# A minibinder interface on a *Variovorax* response regulator

The surface that the binder covers on this *Variovorax* response regulator is made of loops and the helices beside them. It combines hydrophobic side chains with exposed backbone and several polar groups, and it faces the second and third helices of an 83-residue minibinder.

Target sequence: MKPTAPTVLVVGAERHTFELLHEWLTEAGWRVADESTRDTWAPFHLVLVDVAFPRRDGAATLQRVSAEHAGTPVIMLSAMFHASIEACGELARSLGVAGVLPKPVRREALTAVVRRLSRPPLP

Starting binder sequence: MSIEKEVLELFEEFEKVVPEDEFLYYIGKNVLKKIFERAVEKRKKNPGDEEISKKAEKTAKDIALQMRFLIKSYSEYIKELNQ

Structure prediction before any mutation:
């Protein structure tokens, strides 16, 4: 018996960051795509978007990703957040995302967020 | 100087440093500042509640740290752009 593994798309992450995310998400049971493999595994159950800070195009990147994947939870990763200000509620809601992860991303923080959002979608 | 006064001064500095059309300005003014204001308001509405007061102080300290981080990071970015 082989349950369908959930799929996650990682957008905007540099190679080192992507490799860490790939390792940790795979260990958590996810299939991981990047921009080059996204057509292979769409649709996704989760999107992680790395929003460059302090670049001005961060809002546009986030808006584009959210529109392309409407209905899919989006987690925003960014260096703009200090590690002590973790807010999945009010900050994430104001940004229109399901969660926020400060960079550098900690494995435990990533795992906690993904677990909270990994509930199977209802039919 | 109280942490609350420090936070207010940091928001004033932030608004001078970050242009109104930046995404970061929205983060500071419409998200972080509102979180701070809500914490202060809750403490005012619950005088003598020690738990609420401690949470409000922690929130203010976290916001101050976040604001100092944003101001420094953005200022350094602009300085690099002008080189």
């Amino acid at each position: 018996m082989k349950p369908t593994a959930p799929t996650v798309l990682v957008v905007g992450a540099e190679r080192h960051t992507f490799e860490l995310l790939h390792e940790w998400l795979t260990e958590a049971g996810w299939r991981v795509a990047d921009e080059s493999t996204r057509d292979t595994w769409a649709p996704f159950h989760l999107v992680l978007v790395d929003v460059a800070f302090p670049r001005r195009d961060g809002a546009a990147t986030l808006q584009r990703v959210s529109a392309e994947h409407a209905g899919t939870p989006v987690i925003m990763l960014s260096a703009m957040f200090h590690a002590s200000i973790e807010a999945c509620g009010e900050l994430a809601r104001s940004l229109g995302v399901a969660g926020v992860l400060p960079k550098p991303v900690r494995r435990e923080a990533l795992t906690a967020v993904v677990r909270r959002l990994s509930r199977p979608p209802l039919p | 100087m109280s942490i609350e006064k420090e936070v207010l001064e940091l928001f004033e500095e932030f608004e001078k440093v970050v242009p109104e059309d930046e995404f970061l300005y929205y983060i500071g003014k419409n998200v972080l500042k509102k979180i701070f204001e809500r914490a202060v308001e809750k403490r005012k509405k619950n005088p003598g509640d020690e738990e609420i007061s401690k949470k409000a102080e922690k929130t203010a300290k976290d916001i101050a740290l976040q604001m100092r981080f944003l101001i420094k990071s953005y200022s350094e970015y602009i300085k690099e752009l002008n080189q």

At the outset, helix 2 of the binder sets F23 against target A59, M76 and M80, and L24 against target F53. Binder I27, V31 and I35 follow the target helix bearing E90, S94 and L95. On helix 3, binder L65, Q66, F69 and L70 meet the target loop from M80 to H82, while binder S73 and Y77 lie against target F53 and P54.

Nothing here is measured: structures and outcomes alike are computed predictions. Each candidate is built on the reference, the best design so far, and its changes are carried forward only if it becomes the new reference.

## The central loop and its flanking helices

With R38Y, Q66L and S73F, the predicted hold of the binder on the target loosens greatly. In the reference, binder R38 forms a salt bridge with target E90, Q66 hydrogen-bonds to the backbone of target M80 and H82, and S73 touches target F53. The candidate has no reliable placement. Tyrosine cannot keep the salt bridge, nor leucine the hydrogen bonds, and either loss may contribute.

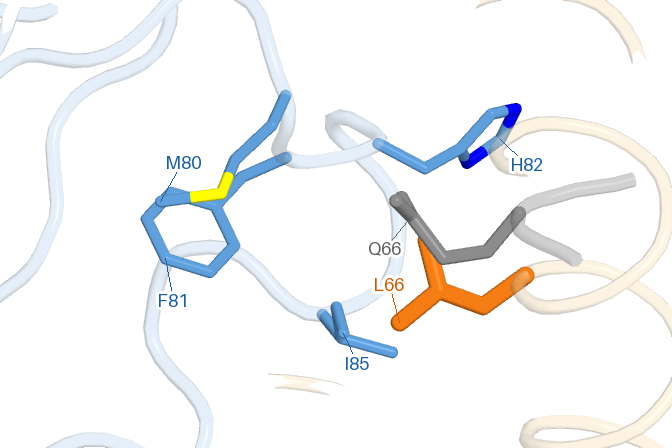
Binder Q66L beside target M80, F81, H82 and I85, with the old side chain in gray, the new one in orange and the target residues in blue. Each close-up shows one of several predicted models, with close polar atoms joined by dashes; the text goes by what most predictions agree on, which may be fewer bonds.

Introducing V31Y and Y74K into the binder decreases its predicted affinity. Beforehand, binder V31 rests on target S94 and Y74 has no lasting partner; afterwards, the arrangement of the complex is uncertain. A tyrosine ring may be too bulky where the helices meet, although an effect of the lysine cannot be excluded.

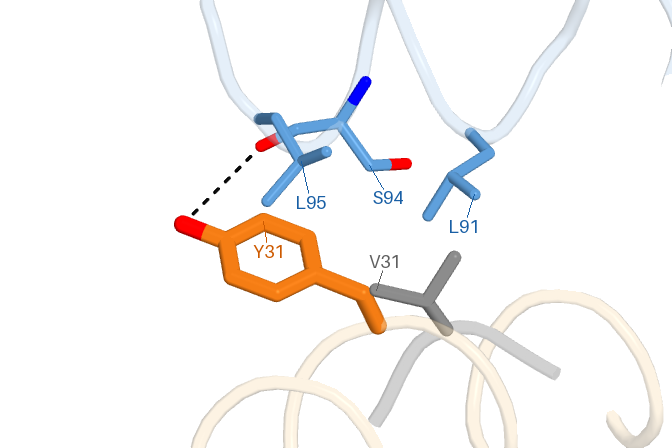
Binder V31Y near target L91, S94 and L95.

Together, A60L, F69M and S73D appear to impair modelled binding, leaving no dependable pose. Binder A60 lies outside the reference interface, whereas F69 covers target M80 and H82. Methionine gives up that flat aromatic face, and aspartate brings a charge beside target F53, so both are plausible liabilities.

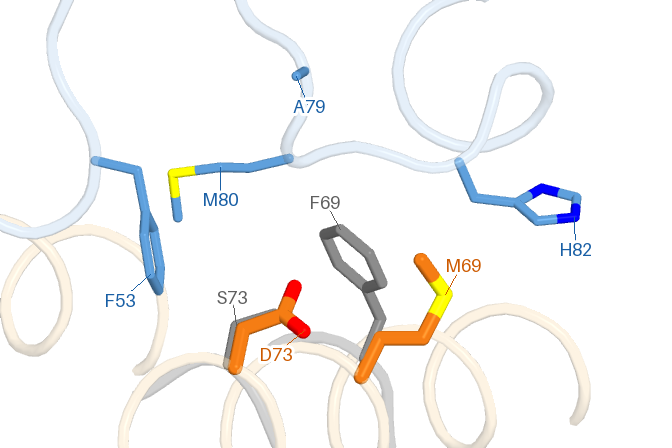
Binder F69M and S73D with target F53, A79, M80 and H82.

With F23Y and V31T, the computed hold is essentially unchanged. Binder Y23 keeps the contacts with target A59, M76 and M80 and adds V51, R56 and G58. Binder T31 reaches target L95 as well as S94, and I35 gains target L91. Both changes roughly preserve shape, which probably explains the tolerance, but the wider contact brings no clear benefit and the reference stands.

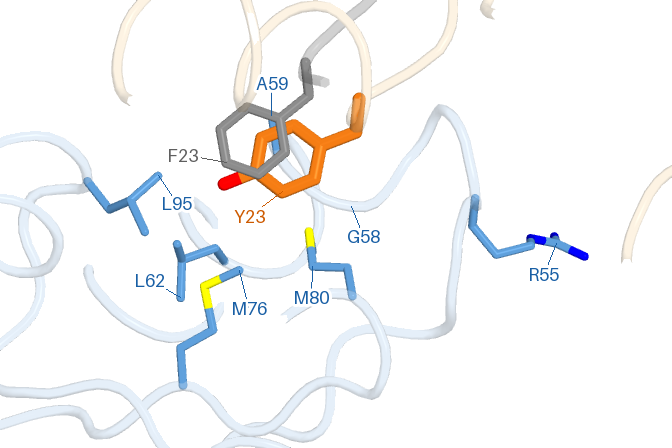
Binder F23Y among target residues including G58, A59, M76 and M80.

Introducing P19E, I35V and Q66E leaves the expected affinity about the same. Binder position 19 has no steady partner in either form, and V35 still meets target E90. Binder E66 retains the hydrogen bond to the backbone of target H82, loses that to M80, and trades I85 for F81. Having the reach of glutamine, glutamate may preserve enough of its role.

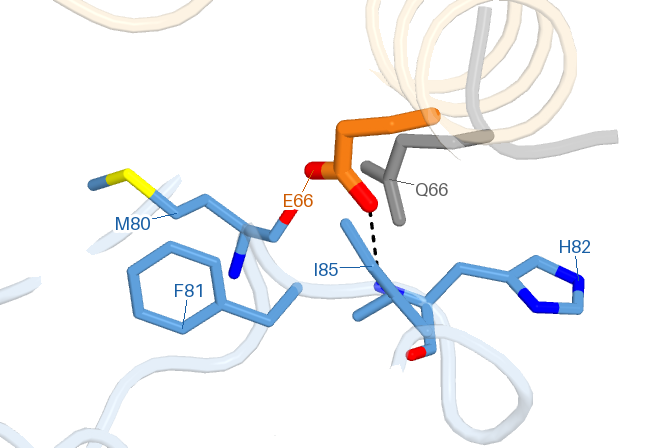
Binder Q66E beside target M80, F81, H82 and I85.

The combination of Y26F, I35Q and F69M appears to weaken predicted binding. In the reference, binder Y26 only grazes target S94, I35 leans on target E90, and F69 lies over the central loop. This candidate cannot be placed with confidence. A second setback involving F69M suggests that the ring matters, though neither candidate isolates it.

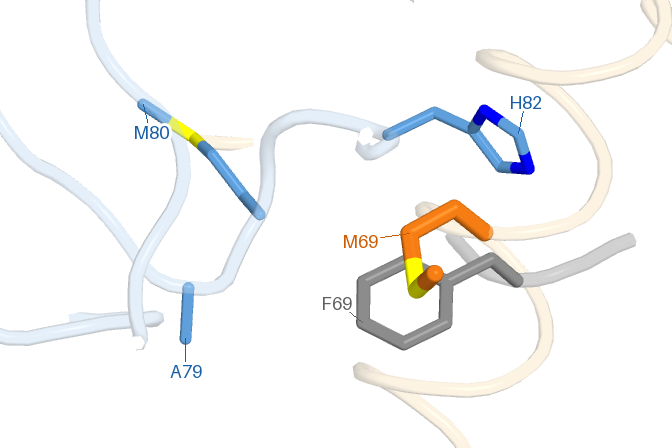
Binder F69M next to target A79, M80 and H82.

## The hydrophobic patch around target F53 and M80

With L24M and L70Y, the modelled hold stays much as it is. Binder M24 still meets target F53, and Y70 still meets target M80. Elsewhere, binder D21, F23 and Q66 gain contact with target R56, L62 and H82, respectively. Both changed sites seem to accept another largely nonpolar side chain without profiting from it.

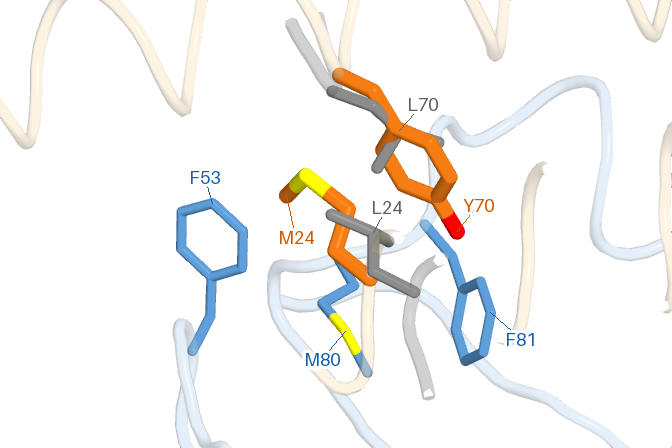
Binder L24M and L70Y with target F53, M80 and F81.

Introducing L65E and S73M greatly increases predicted affinity, and this candidate becomes the reference. Where serine touches only target F53, binder M73 spans target F53, A79 and M80. Binder E65 merely brushes target H82 and S84, replacing leucine's closer contact with H82. Binder I35 also gains target L91, and D62 meets target S84 and forms a backbone hydrogen bond with it. A flexible methionine filling hydrophobic space is the likeliest explanation, but the two changes are not separated.

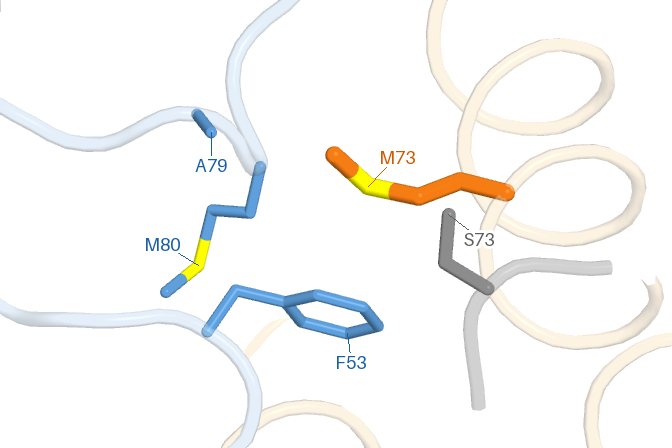
Binder S73M beside target F53, A79 and M80.

In the prediction, L24D, V31L and Y77N appear to impair binding severely, and no trustworthy pose emerges. The reference has binder L24 against target F53 and M80, Y77 against target F53 and P54, and V31 lightly touching target L91, S94 and L95. Small polar residues at 24 and 77 would cover the hydrophobic patch poorly, and burying aspartate is likely to be costly.

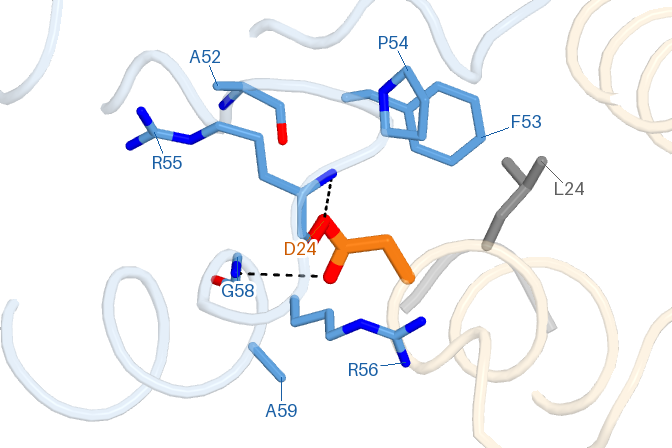
Binder L24D near target residues including F53, P54, R55 and R56.

With I27K and L70M, the predicted hold loosens and the binder shifts. Binder I27 contacts target M80 and L95, whereas K27 keeps L95 and hydrogen-bonds to S94. Binder M70 stays on target M80. New contacts join binder L24, Y25 and V31 to target L95, P54 and E90, respectively, but binder F23 loses target G58, M76 and M80. The lysine may favor a more polar setting at the expense of the hydrophobic center.

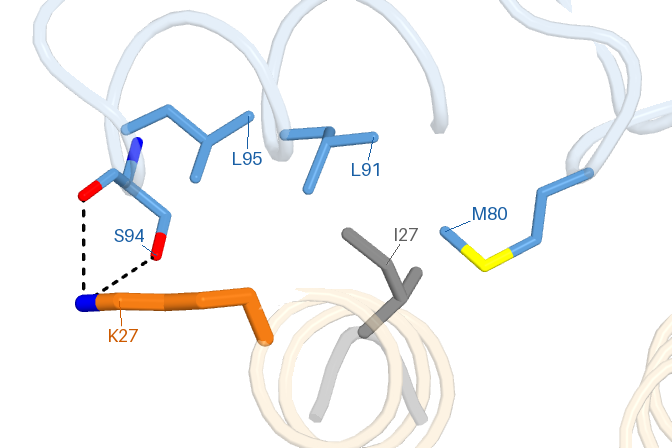
Binder I27K with target M80, L91, S94 and L95.

## The target surface from A79 to C88 and its neighbors

Introducing D21R and D62L increases computed affinity, and both pass into the new reference. Binder R21 gives up the aspartate's salt bridge and only skims target R56. Binder L62 loses the backbone hydrogen bond to target S84 but lies across S84, A87 and C88. Binder I35 gains target C88 and S94, and E65 hydrogen-bonds to target H82, against which binder Q66 no longer packs. Broader nonpolar contact may outweigh the lost polar interactions, although the share of each change is unknown.

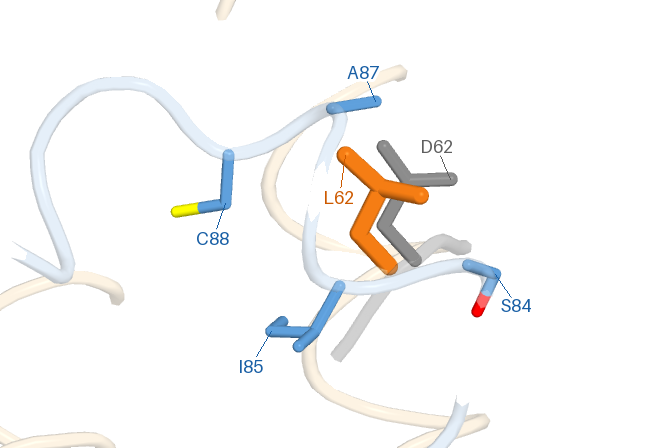
Binder D62L beside target S84, I85, A87 and C88.

E65A and Q66T together appear to weaken modelled binding sharply. In the reference, binder E65 hydrogen-bonds to target H82 and S84, and Q66 to the backbone of target M80 and H82. The candidate finds no convincing position. An alanine side chain cannot form such bonds, and threonine, though polar, is probably too short to replace glutamine.

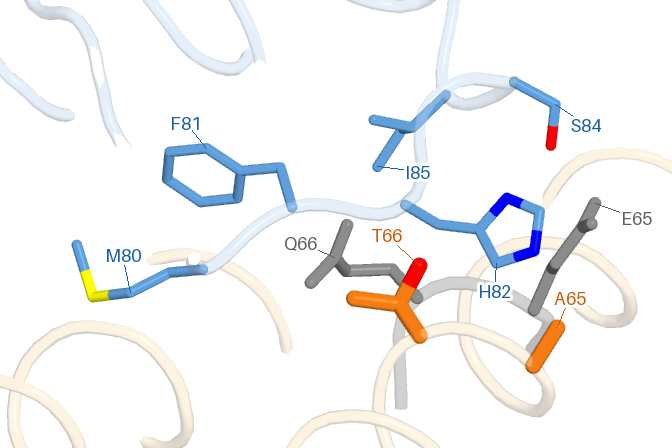
Binder Q66T and E65A with target M80, F81, H82, S84 and I85.

With F69L and Y77V, the expected hold loosens greatly. Binder L69 keeps target F81 and H82 but no longer reaches M80, while V77 still touches target F53 and P54. Binder M73 picks up target A79, but I35 loses target S94, binder L62 loses target C88, and E65 loses its hydrogen bond to target H82. Smaller aliphatic groups presumably cover less surface than the rings, though the contacts only partly explain so large an effect.

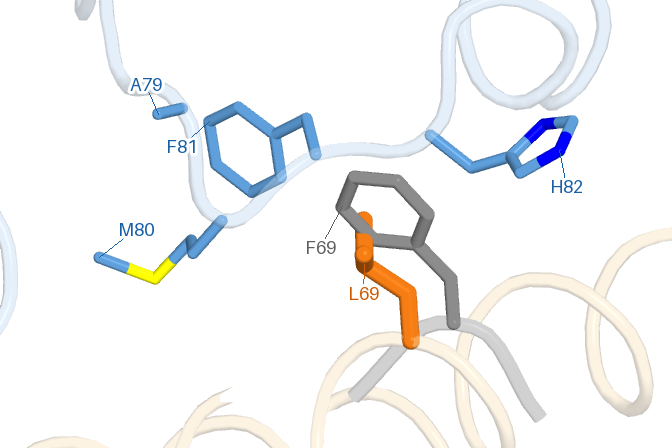
Binder F69L beside target A79, M80, F81 and H82.

Introducing L24V, E51K and F69Y raises predicted affinity, making this candidate the reference. Binder Y69 preserves the ring's contacts with target M80, F81 and H82 and adds a hydrogen bond to the backbone of target A79. Binder V24 keeps target F53 but not M80, and binder position 51 remains without a steady partner. Binder L70 gains target F53 as Y74 loses it, M73 leaves target M80, and E65 loses its hydrogen bond to target H82. The tyrosine hydroxyl is a plausible source of the gain, but it is not tested alone.

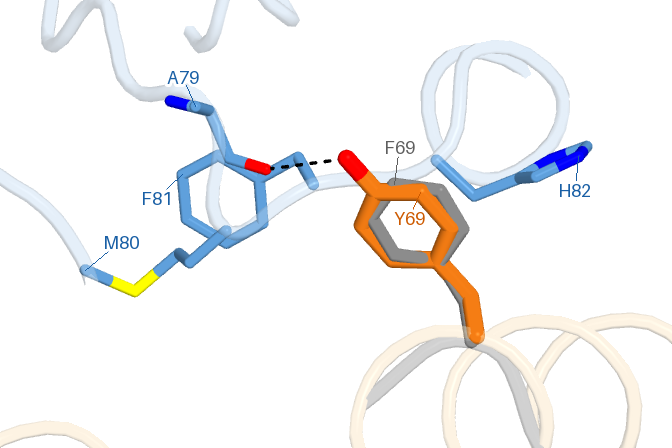
Binder F69Y beside target A79, M80, F81 and H82.

F23M, L62Y and E65Y appear to impair computed binding greatly, leaving the pose unresolved. In the reference, binder F23 nestles among target V51, G58, A59 and M80, while binder L62 and E65 adjoin target S84. Losing the ring at 23, crowding S84 with tyrosines, or both could be responsible.

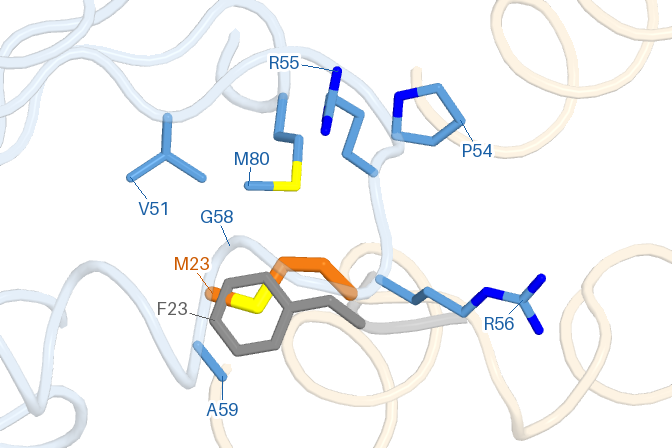
Binder F23M among target residues including V51, G58, A59 and M80.

With V24L and I35L, the modelled hold loosens. The restored binder L24 regains target M80, while L35 keeps target E90, L91 and S94 but loses C88. Binder F23 gains contact and a backbone-to-backbone hydrogen bond with target R55, and M73 returns to target M80; however, I27 loses target M80 and L70 loses target F53. Branching near the backbone, shared by isoleucine and the tolerated valine, may suit position 35, although the reversion at 24 could also contribute.

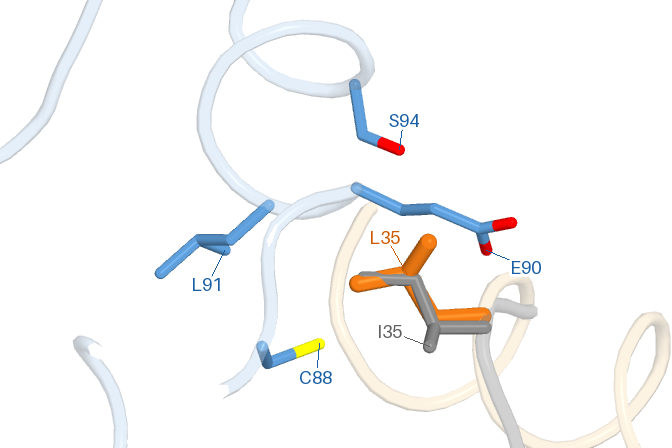
Binder I35L with target C88, E90, L91 and S94.

Introducing L62F, E65L and Q66R greatly decreases predicted affinity, and the complex has no reliable arrangement. Leucine cannot keep the hydrogen bond from binder E65 to target S84. Arginine may be too long for the backbone site that binder Q66 occupies, and phenylalanine may fit target A87 and C88 less well than leucine does.

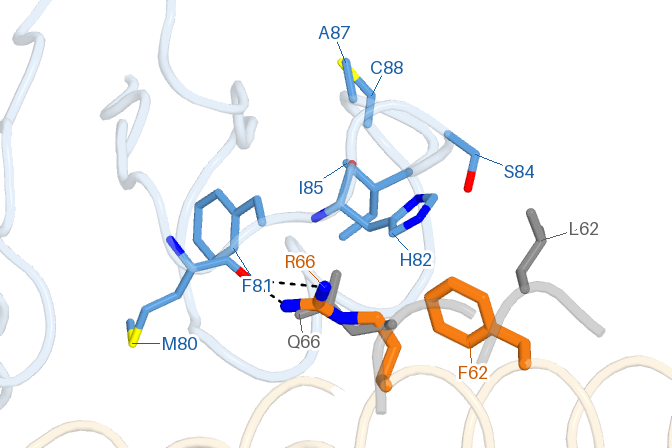
Binder Q66R and L62F near target residues including M80, H82, S84, A87 and C88.

## The interface as a whole

The best design carries D21R, L24V, E51K, D62L, L65E, F69Y and S73M, and is predicted to bind far better than the starting design, with a confidently modelled interface.

Final binder sequence: MSIEKEVLELFEEFEKVVPEREFVYYIGKNVLKKIFERAVEKRKKNPGDEKISKKAEKTAKLIAEQMRYLIKMYSEYIKELNQ

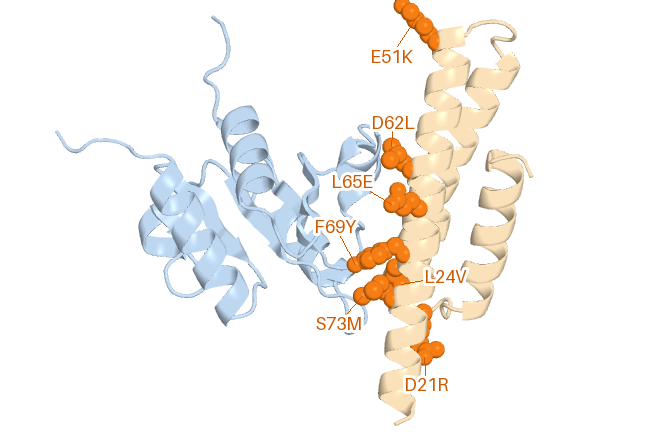
The final complex, with the target in pale blue, the binder in pale orange and the side chains that differ from the start as orange spheres.

The predictions favor a binder that covers target F53 and M80 with hydrophobic side chains and hydrogen-bonds to the backbone of the central loop. Because the changes come in groups, the preference at each position is an inference. On binder helix 3, the favored residues are glutamine at 66, with glutamate tolerated, and an aromatic ring at 69, preferably tyrosine. Around them belong leucine at 62, glutamate at 65, a largely nonpolar residue at 70, methionine at 73 and tyrosine at 77. On helix 2, the predictions favor an aromatic ring at 23, nonpolar side chains at 24 and 27, and compact β-branched residues at 31 and 35, with R38 supplying a polar contact at the edge.

The predictions disfavor candidates that bring charge into the hydrophobic patch at binder positions 24, 27 or 73, remove the rings at 23, 69 or 77, or add bulky rings at 31 or 62. They also argue against any side chain at 66 that lacks the length or hydrogen-bonding ability of glutamine, or that extends well beyond its reach.